Mutating a helical minibinder against YtrA

The starting design is a 90-residue minibinder that lays its first two helices against the HTH-type transcriptional repressor YtrA from Corynebacterium choanae.

Target sequence: MANRSRRAGVENFHMKINPLAETAIFQQIHDAVVDGVATGALGADDPLPSVRYVSQQFNVNPATVKKAYDLLAEEGITVTEPRSGTRIARSRPANRRHEVAEQLQRAIYYGRAIGLDADTLTDMFNEALTTP

Starting design: MSREERFEEIKEELRRQLRNILNLAVESGEFDKKTFHRALRNVYEDIKYEVKQQGLDEYLEEFKEAFEETFRELDKEFEERRREYERRRR

Structure prediction before any mutation:
């Protein structure tokens, strides 16, 4: 499983971009990286593909890609160095717990509104936690 | 490169990316007007980020005007293509 896959985040990390989707392109790029980190496809110090590479690969403006990468850096998921590009941060402190808590509460409220009881919601949550 | 030249390049990129949205909609057979308009506005907002990142805020009104002009042109073309698509399916 050659060194080649470790040298190019794109090869180990599959980004799908649909400019016609409801989600904005920069958000799609951001979410792809988040998903890659969450599933283990991207690990600490792994480089992200360059802004130029992504722009050319998907025919999107480089500023759109930079916007996504800037957001990831603001969130502490990545670090960007002028000569080294963007890579997954080695340490990712959980300093945005409030945002996660809010999203969880919204999911619970929606679940209740469509008739899911607490036992069902608990089972769904536990199942989601064990899914890679 | 002068500020004006940098801004002109951004405007051309805006026009190119907006046309790319029309081309994708036609190619994919996606003729929902709300979907098309949303995609155009998303491109506008993303490229506006570049105008601000380059410190070209004095050009924001002209950038908006370029978007609105291109939007109208592409919306007209979108409707033309939608009618052609519907005719071929009948």
């Amino acid at each position: 499983m050659a060194n080649r896959s470790r040298r190019a985040g794109v090869e180990n990390f599959h980004m799908k971009i649909n400019p016609l989707a409801e989600t904005a392109i920069f958000q799609q790029i951001h979410d792809a990286v988040v998903d890659g980190v969450a599933t283990g496809a991207l690990g600490a110090d792994d480089p992200l593909p360059s802004v130029r590479y992504v722009s050319q690969q998907f025919n999107v403006n480089p500023a759109t890609v930079k916007k996504a990468y800037d957001l990831l850096a603001e969130e502490g998921i990545t670090v960007t160095e002028p000569r080294s590009g963007t890579r997954i941060a080695r340490s990712r402190p959980a300093n945005r717990r409030h945002e996660v808590a809010e999203q969880l509460q919204r999911a619970i409220y929606y679940g209740r509104a469509i008739g899911l009881d607490a036992d069902t919601l608990t089972d769904m949550f536990n199942e989601a936690l064990t899914t890679p | 490169m002068s500020r004006e030249e940098r801004f002109e390049e951004i405007k051309e990129e805006l026009r190119r990316q907006l046309r790319n949205i029309l081309n994708l909609a036609v190619e994919s057979g996606e003729f929902d007007k709300k979907t098309f308009h949303r995609a155009l506005r998303n491109v506008y907002e993303d490229i506006k980020y570049e105008v601000k990142q380059q410190g070209l805020d004095e050009y924001l009104e002209e950038f908006k005007e370029a978007f609105e002009e291109t939007f109208r042109e592409l919306d007209k073309e979108f409707e033309e293509r939608r009618r052609e698509y519907e005719r071929r399916r009948r």

On the binder's first helix, Glu13 hydrogen-bonds to target Asn61, Gln17 rests against target Val60, and Leu24 covers target Pro19 and Leu20. Glu30, in the loop that follows, also meets target Leu20. Along the second helix, Arg38, Asn42, Ile47 and Glu50 lie against target Glu22, Ala24, Asn61 and Ala63 respectively, while Asp46, Tyr49 and Gln53 engage Lys67, Asp70 and Lys66 on a target helix.

All structures and binding effects here are computed rather than measured, so they may be mistaken. Every mutation is made in the binder, and each design is compared with its parent, the best design so far.

1. Problem: Is E50V predicted to be a gain, a loss or neutral for binding? Solution: A loss. In the parent, Glu50 on the second helix lies against target Ala63. Valine is shorter, uncharged and less suited to a helix, any of which might matter, but the design has no reliable modelled placement to show which. The starting design remains the parent.

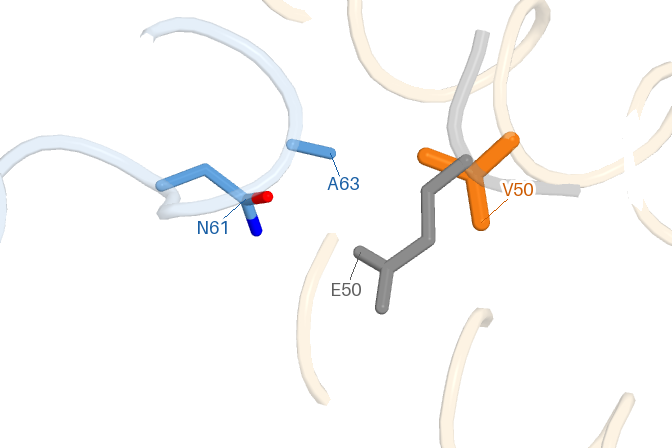
E50V is shown near target Asn61 and Ala63, with the old side chain gray, the new one orange and the target's residues blue. Only one of the repeated predictions is pictured each time, with dashes for its possible hydrogen bonds; the text follows the consensus of the predictions, so the two can differ.

2. Problem: Does E13D+I47V+Q53S strengthen or weaken the modelled complex? Solution: It weakens it. The parent's Glu13 and Ile47 both touch target Asn61, and its Gln53 hydrogen-bonds to target Lys66. All three side chains become shorter, but their new contacts are uncertain and the decline cannot be assigned to any one of them. The parent stays.

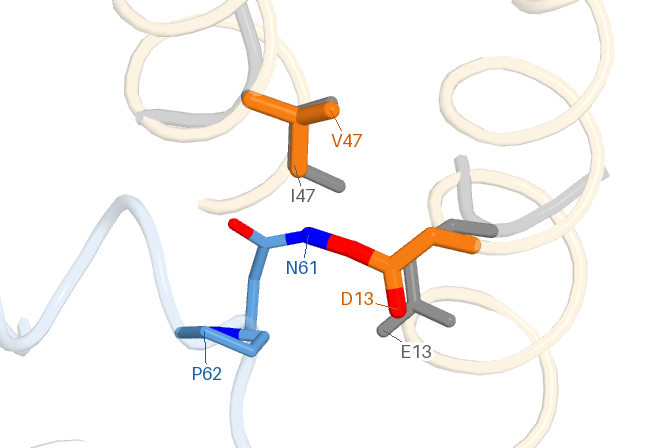
E13D and I47V are shown with target Asn61 and Pro62.

3. Problem: If we introduce R38Y+Y49E+E50Q+Q53E, should we expect the binder to improve? Solution: No, expect a large decline. These second-helix positions meet target Glu22, Ala63, Lys66, Lys67 and Asp70 in the parent, whereas the new design finds no dependable seat. Removing a positive charge near target Glu22 and adding a negative one near target Asp70 are plausible causes. The set is dropped.

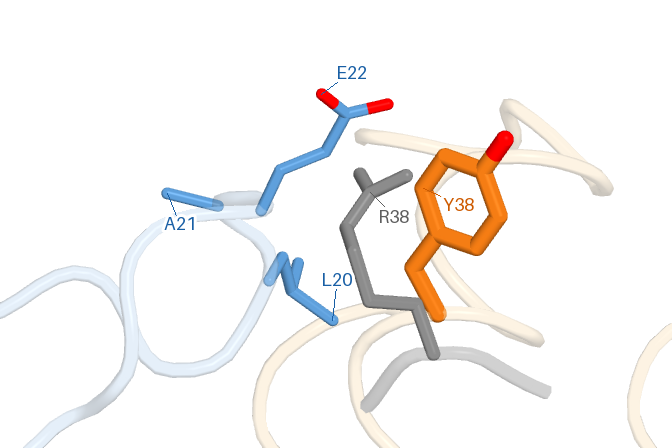
R38Y is shown beside target Leu20, Ala21 and Glu22.

4. Problem: Should I expect L24A+A25V+R38Q+Y49L to boost binding? Solution: No, expect a steep drop. The parent's Tyr49 leans on target Lys67 and hydrogen-bonds to target Asp70, a bond that a leucine side chain cannot make. The other mutations all face the target loop from Pro19 to Glu22. The new arrangement is unresolved, though disturbing both patches at once may be the trouble. The parent is kept.

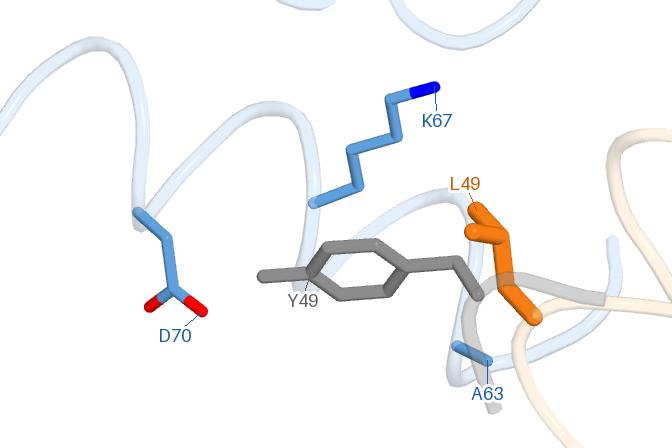
Y49L is shown with target Ala63, Lys67 and Asp70.

5. Problem: Does predicted binding survive E13Q+N42Q+I47V intact? Solution: No, it weakens. Binder Glu13 and Ile47 originally contact target Asn61, and binder Asn42 sits against target Ala24. The mutations are chemically mild, and without a trustworthy model of the new complex, the contacts do not explain the loss. The design is set aside.

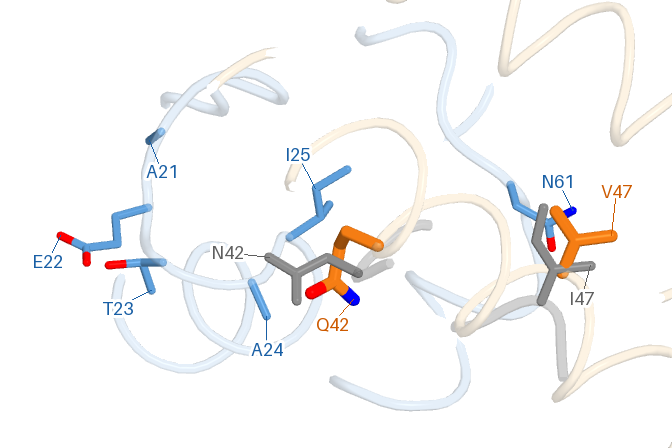
N42Q and I47V are shown with target Ala21 through Ile25 and Asn61.

6. Problem: Does E30N+R38K+Y49Q count as a predicted gain, a loss or neutral? Solution: A large loss. In the parent, Glu30 touches target Leu20, Arg38 touches target Glu22, and Tyr49 spans target Lys67 and Asp70. Lysine keeps the charge of arginine but not its flat tip, and glutamine has no ring to lay along target Lys67. Shape may therefore matter, although no clear binding arrangement emerges to confirm it. The parent stands.

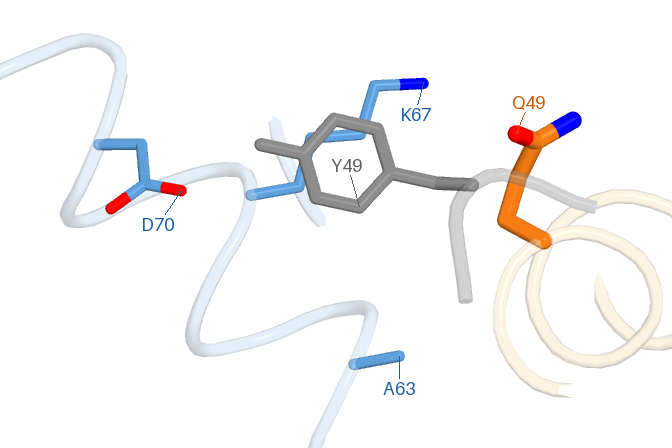
Y49Q is shown near target Ala63, Lys67 and Asp70.

7. Problem: Is E13R+I21V+E30K predicted to strengthen or weaken the complex? Solution: To weaken it greatly. The parent's Ile21 only grazes target Pro19 and Leu20, while its Glu13 and Glu30 hold target Asn61 and Leu20. Reversing both charges is the more drastic chemistry and perhaps the cause, but the design cannot be placed on the target with confidence. It is not carried forward.

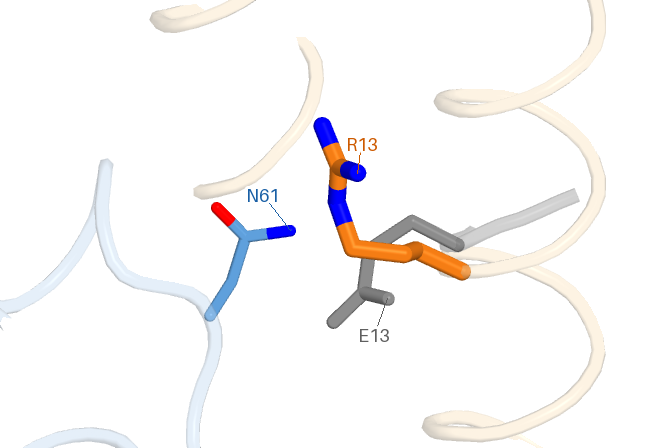
E13R is shown beside target Asn61.

8. Problem: If we make L24Y+I47L+Q53D, should we expect a better binder? Solution: No, expect a decline. Tyrosine may be too bulky where binder Leu24 meets target Pro19 and Leu20. The other mutations reshape the side chain against target Asn61 and shorten the one that reaches target Lys66. The resulting contacts are unknown, and the parent is unchanged.

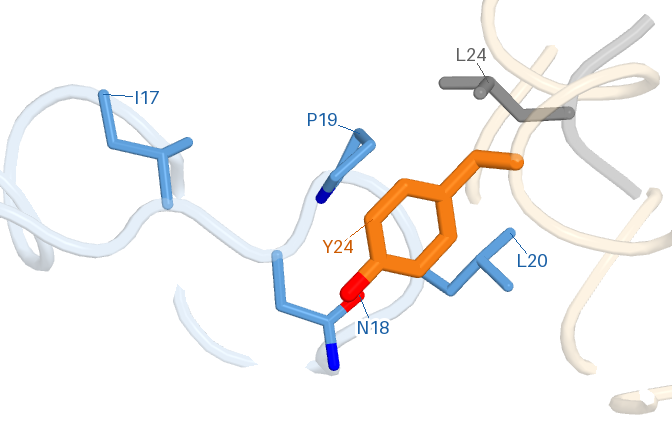
L24Y is shown with target Ile17, Asn18, Pro19 and Leu20.

9. Problem: Should I expect a boost in binding from D46Y? Solution: No, expect a sharp decline. Binder Asp46, on the second helix, nestles against target Thr64 and forms a salt bridge with target Lys67. Tyrosine removes the charge and adds a large ring, and this alone leaves the design without a convincing fit. The site probably favors a small acidic residue, and Asp46 stays.

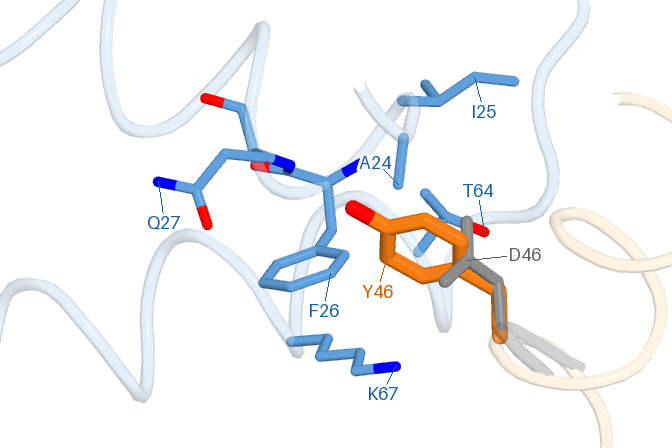
D46Y is laid onto the parent's pose, with target Ala24, Ile25, Phe26, Gln27, Thor64 and Lys67.

10. Problem: Is binding expected to survive L24Q+A25S+R38K intact? Solution: No, it is predicted to weaken severely. The parent's Leu24 covers target Pro19 and Leu20, its Ala25 brushes that leucine, and its Arg38 meets target Glu22. Glutamine and serine may suit the nonpolar patch poorly, but R38K could equally contribute, and no reliable complex separates these possibilities. The starting design is still the parent.

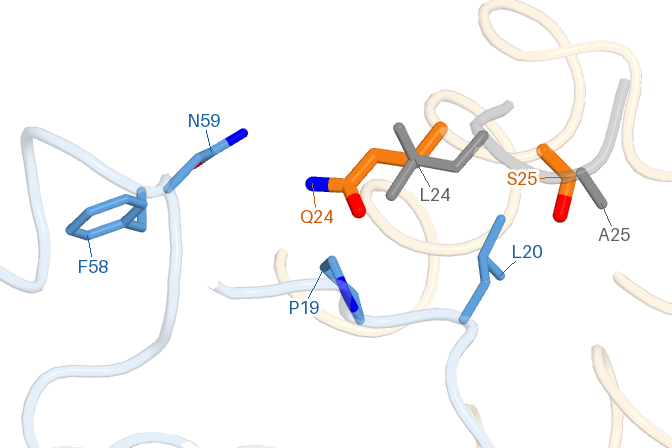
L24Q and A25S are shown with target Pro19, Leu20, Phe58 and Asn59.

11. Problem: How should the predicted effect of E13D+Q17S+L24T+E65R be labelled: gain, loss or neutral? Solution: Gain. On the first helix, Asp13 gives up the hydrogen bond that Glu13 makes to target Asn61. Ser17 now bonds to that asparagine, in place of Gln17's contact with target Val60. Binder Thr24 keeps target Leu20 but lets go of Pro19, and position 65 on the third helix has no lasting target contact before or after. The relocated hydrogen bond may help, though no mutation is tested alone. This design becomes the parent.

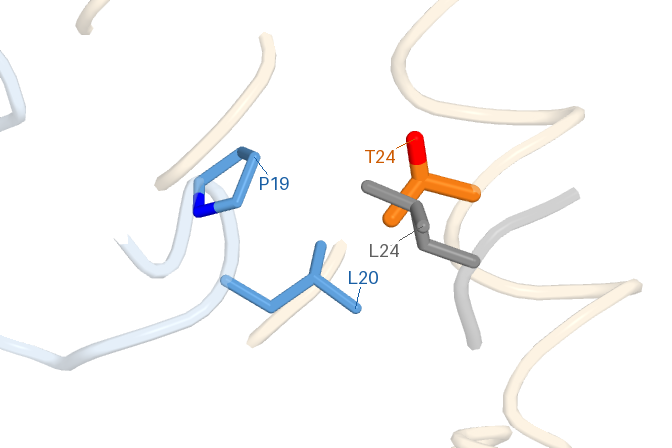
L24T is shown beside target Pro19 and Leu20.

12. Problem: Does Q54E strengthen or weaken the predicted complex? Solution: It does neither. Position 54 on the binder's second helix makes no persistent contact with the target as glutamine or as glutamate, which is probably why the added charge matters so little. The parent keeps Gln54.

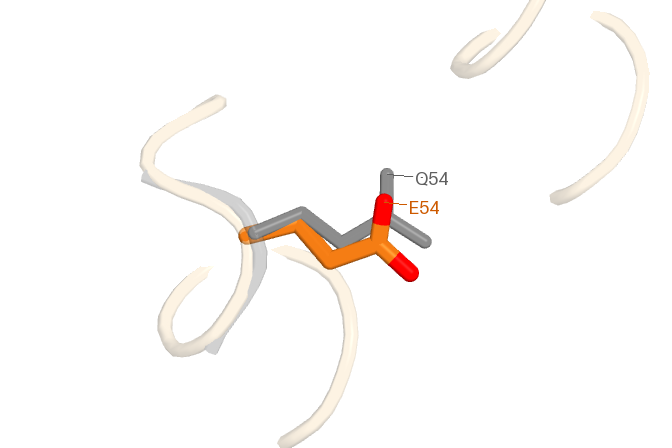
Q54E is shown with no target residue close enough to draw.

13. Problem: If we introduce E45Y, should we expect improvement? Solution: No, expect a decline. Position 45 on the binder's second helix only skims target Lys67 with either side chain, so the contacts offer no clear explanation. Losing a longer-range attraction between glutamate and lysine is one possibility. Glu45 is retained.

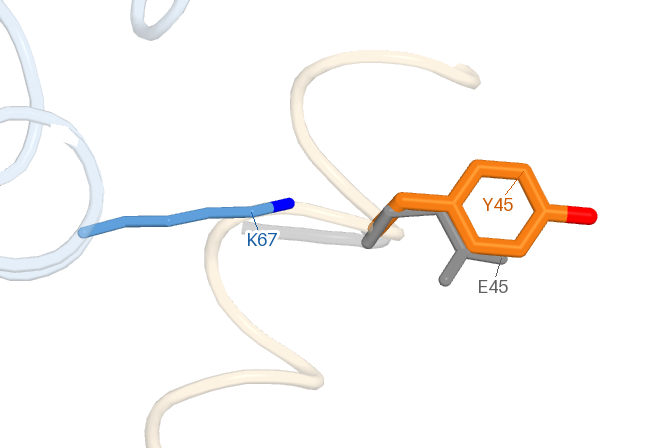
E45Y is shown near target Lys67.

14. Problem: Should I expect I47V to boost binding? Solution: Yes, a boost is likely. Binder Val47 rests against target Asn61, as isoleucine does. Nearby, binder Asp13 gains a backbone hydrogen bond to that asparagine, binder Ser17 settles against it, and binder Asp46 closes in on target Lys67. The contacts from binder Asn42 to target Ala24 and from binder Gln53 to target Lys66 are lost. The smaller side chain may let the helices sit more snugly around target Asn61. I47V also appears in designs 2 and 5, where its companions or the different parent may mask the benefit. This design becomes the parent.

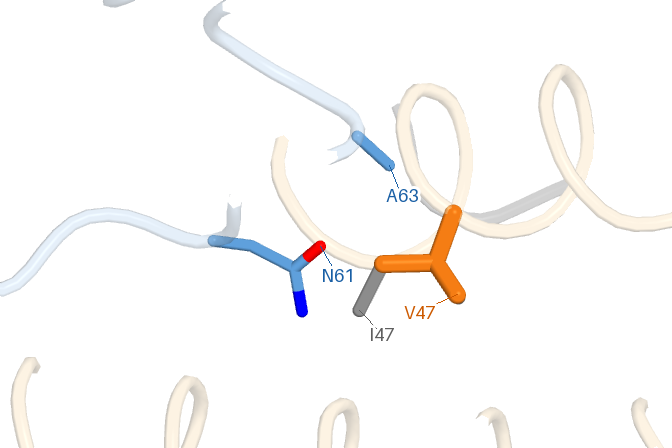
I47V is shown with target Asn61 and Ala63.

15. Problem: Does modelled binding come through A39G intact? Solution: No, it weakens greatly. Binder Ala39 lightly touches target Pro19 and Leu20, and glycine loses even that. Binder Asp46 no longer lies against target Lys67, and a salt bridge from binder Glu50 to target Lys66 disappears. New hydrogen bonds run from binder Asn20, Arg38 and Gln53 to target Asn59, the Leu20 backbone and Lys66 respectively, but evidently do not compensate. Glycine may loosen the second helix or leave a gap that shifts it. Ala39 stays.

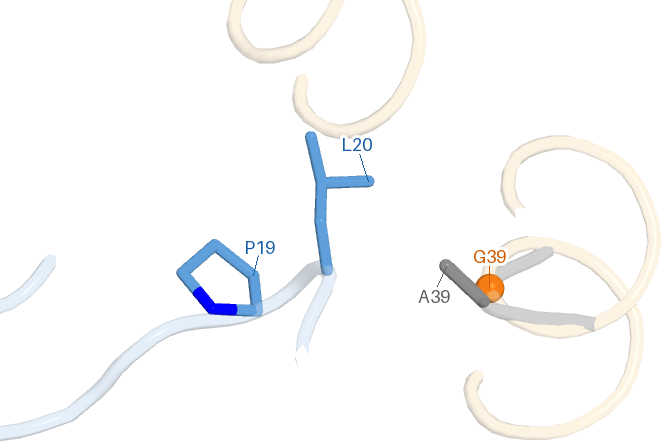
A39G is shown beside target Pro19 and Leu20.

16. Problem: On the parent that now carries Val47, is Q54E a predicted gain, a loss or neutral? Solution: Neutral. Again neither side chain engages the target steadily. The salt bridge between binder Glu50 and target Lys66 is lost without evident cost, suggesting that it is dispensable. The mutation is not kept.

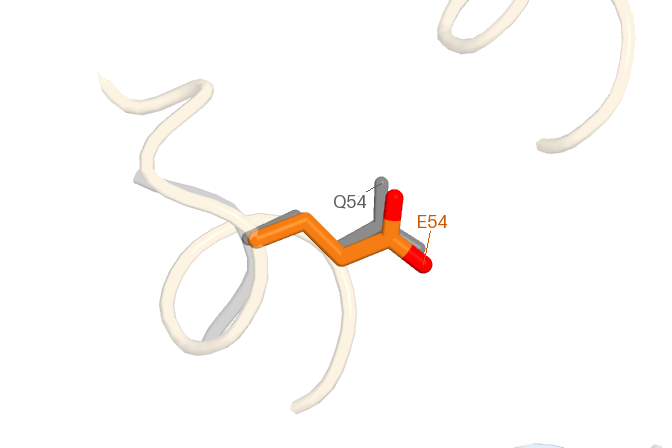
Q54E is shown, with no target residue near enough to appear.

17. Problem: Does L14F+R16I+S28R strengthen or weaken the computed complex? Solution: It strengthens it. All three mutations lie on the first helix. Where Ser28 only grazes target Leu20, the longer Arg28 hydrogen-bonds to target Asn18. Binder position 14 still just brushes target Asn61, and position 16 has no steady contact either way. The new bond is a plausible source of the gain, but the other mutations may contribute through the binder's own fold. All three are carried forward.

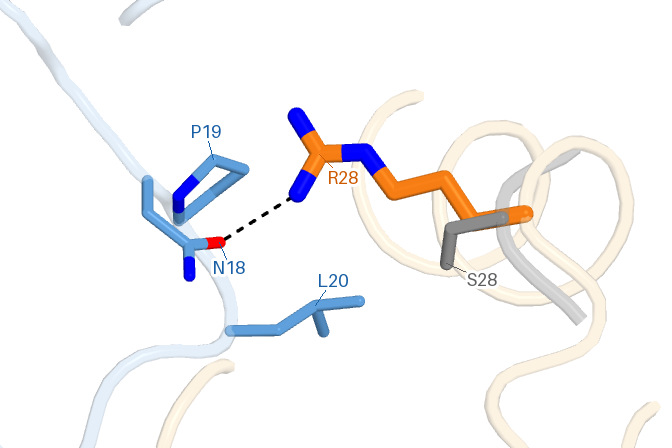
S28R is shown with target Asn18, Pro19 and Leu20.

Design 17 is the best overall and is predicted to bind far better than the start. It carries E13D+L14F+R16I+Q17S+L24T+S28R+I47V+E65R, and its interface is modelled with confidence.

Final design: MSREERFEEIKEDFRISLRNILNTAVERGEFDKKTFHRALRNVYEDVKYEVKQQGLDEYLEEFKRAFEETFRELDKEFEERRREYERRRR

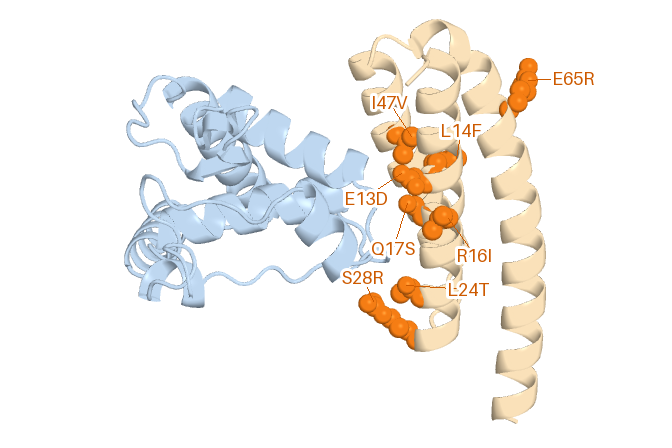
The whole final complex is shown with the target pale blue, the binder pale orange and the side chains that differ from the start as orange spheres.

Against the target helix, the predictions favor a small acidic residue at binder position 46, where aspartate hydrogen-bonds to target Thr64 and pairs with target Lys67. They also favor binder Glu50 against target Ala63 and binder Tyr49 across target Lys67 and Asp70, although the tyrosine is only ever replaced alongside other residues.

Around target Asn61, they favor compact side chains: Asp13, a hydrogen-bonding Ser17 and a nonpolar Val47, the only one of these whose benefit is isolated. Binder Asn20 adds a bond to target Asn59. Along the target loop from Asn18 to Glu22, the favored binder surrounds target Leu20 with Thr24, Glu30 and Thr35, and extends the long side chains of Arg28 and Arg38 to target Asn18 and Glu22.

The predictions argue against glycine at binder position 39, tyrosine at 45 or 46, and valine at 50. They also suggest caution with binder Glu30, Arg38 and Tyr49, since every combination that replaces one of them fares far worse.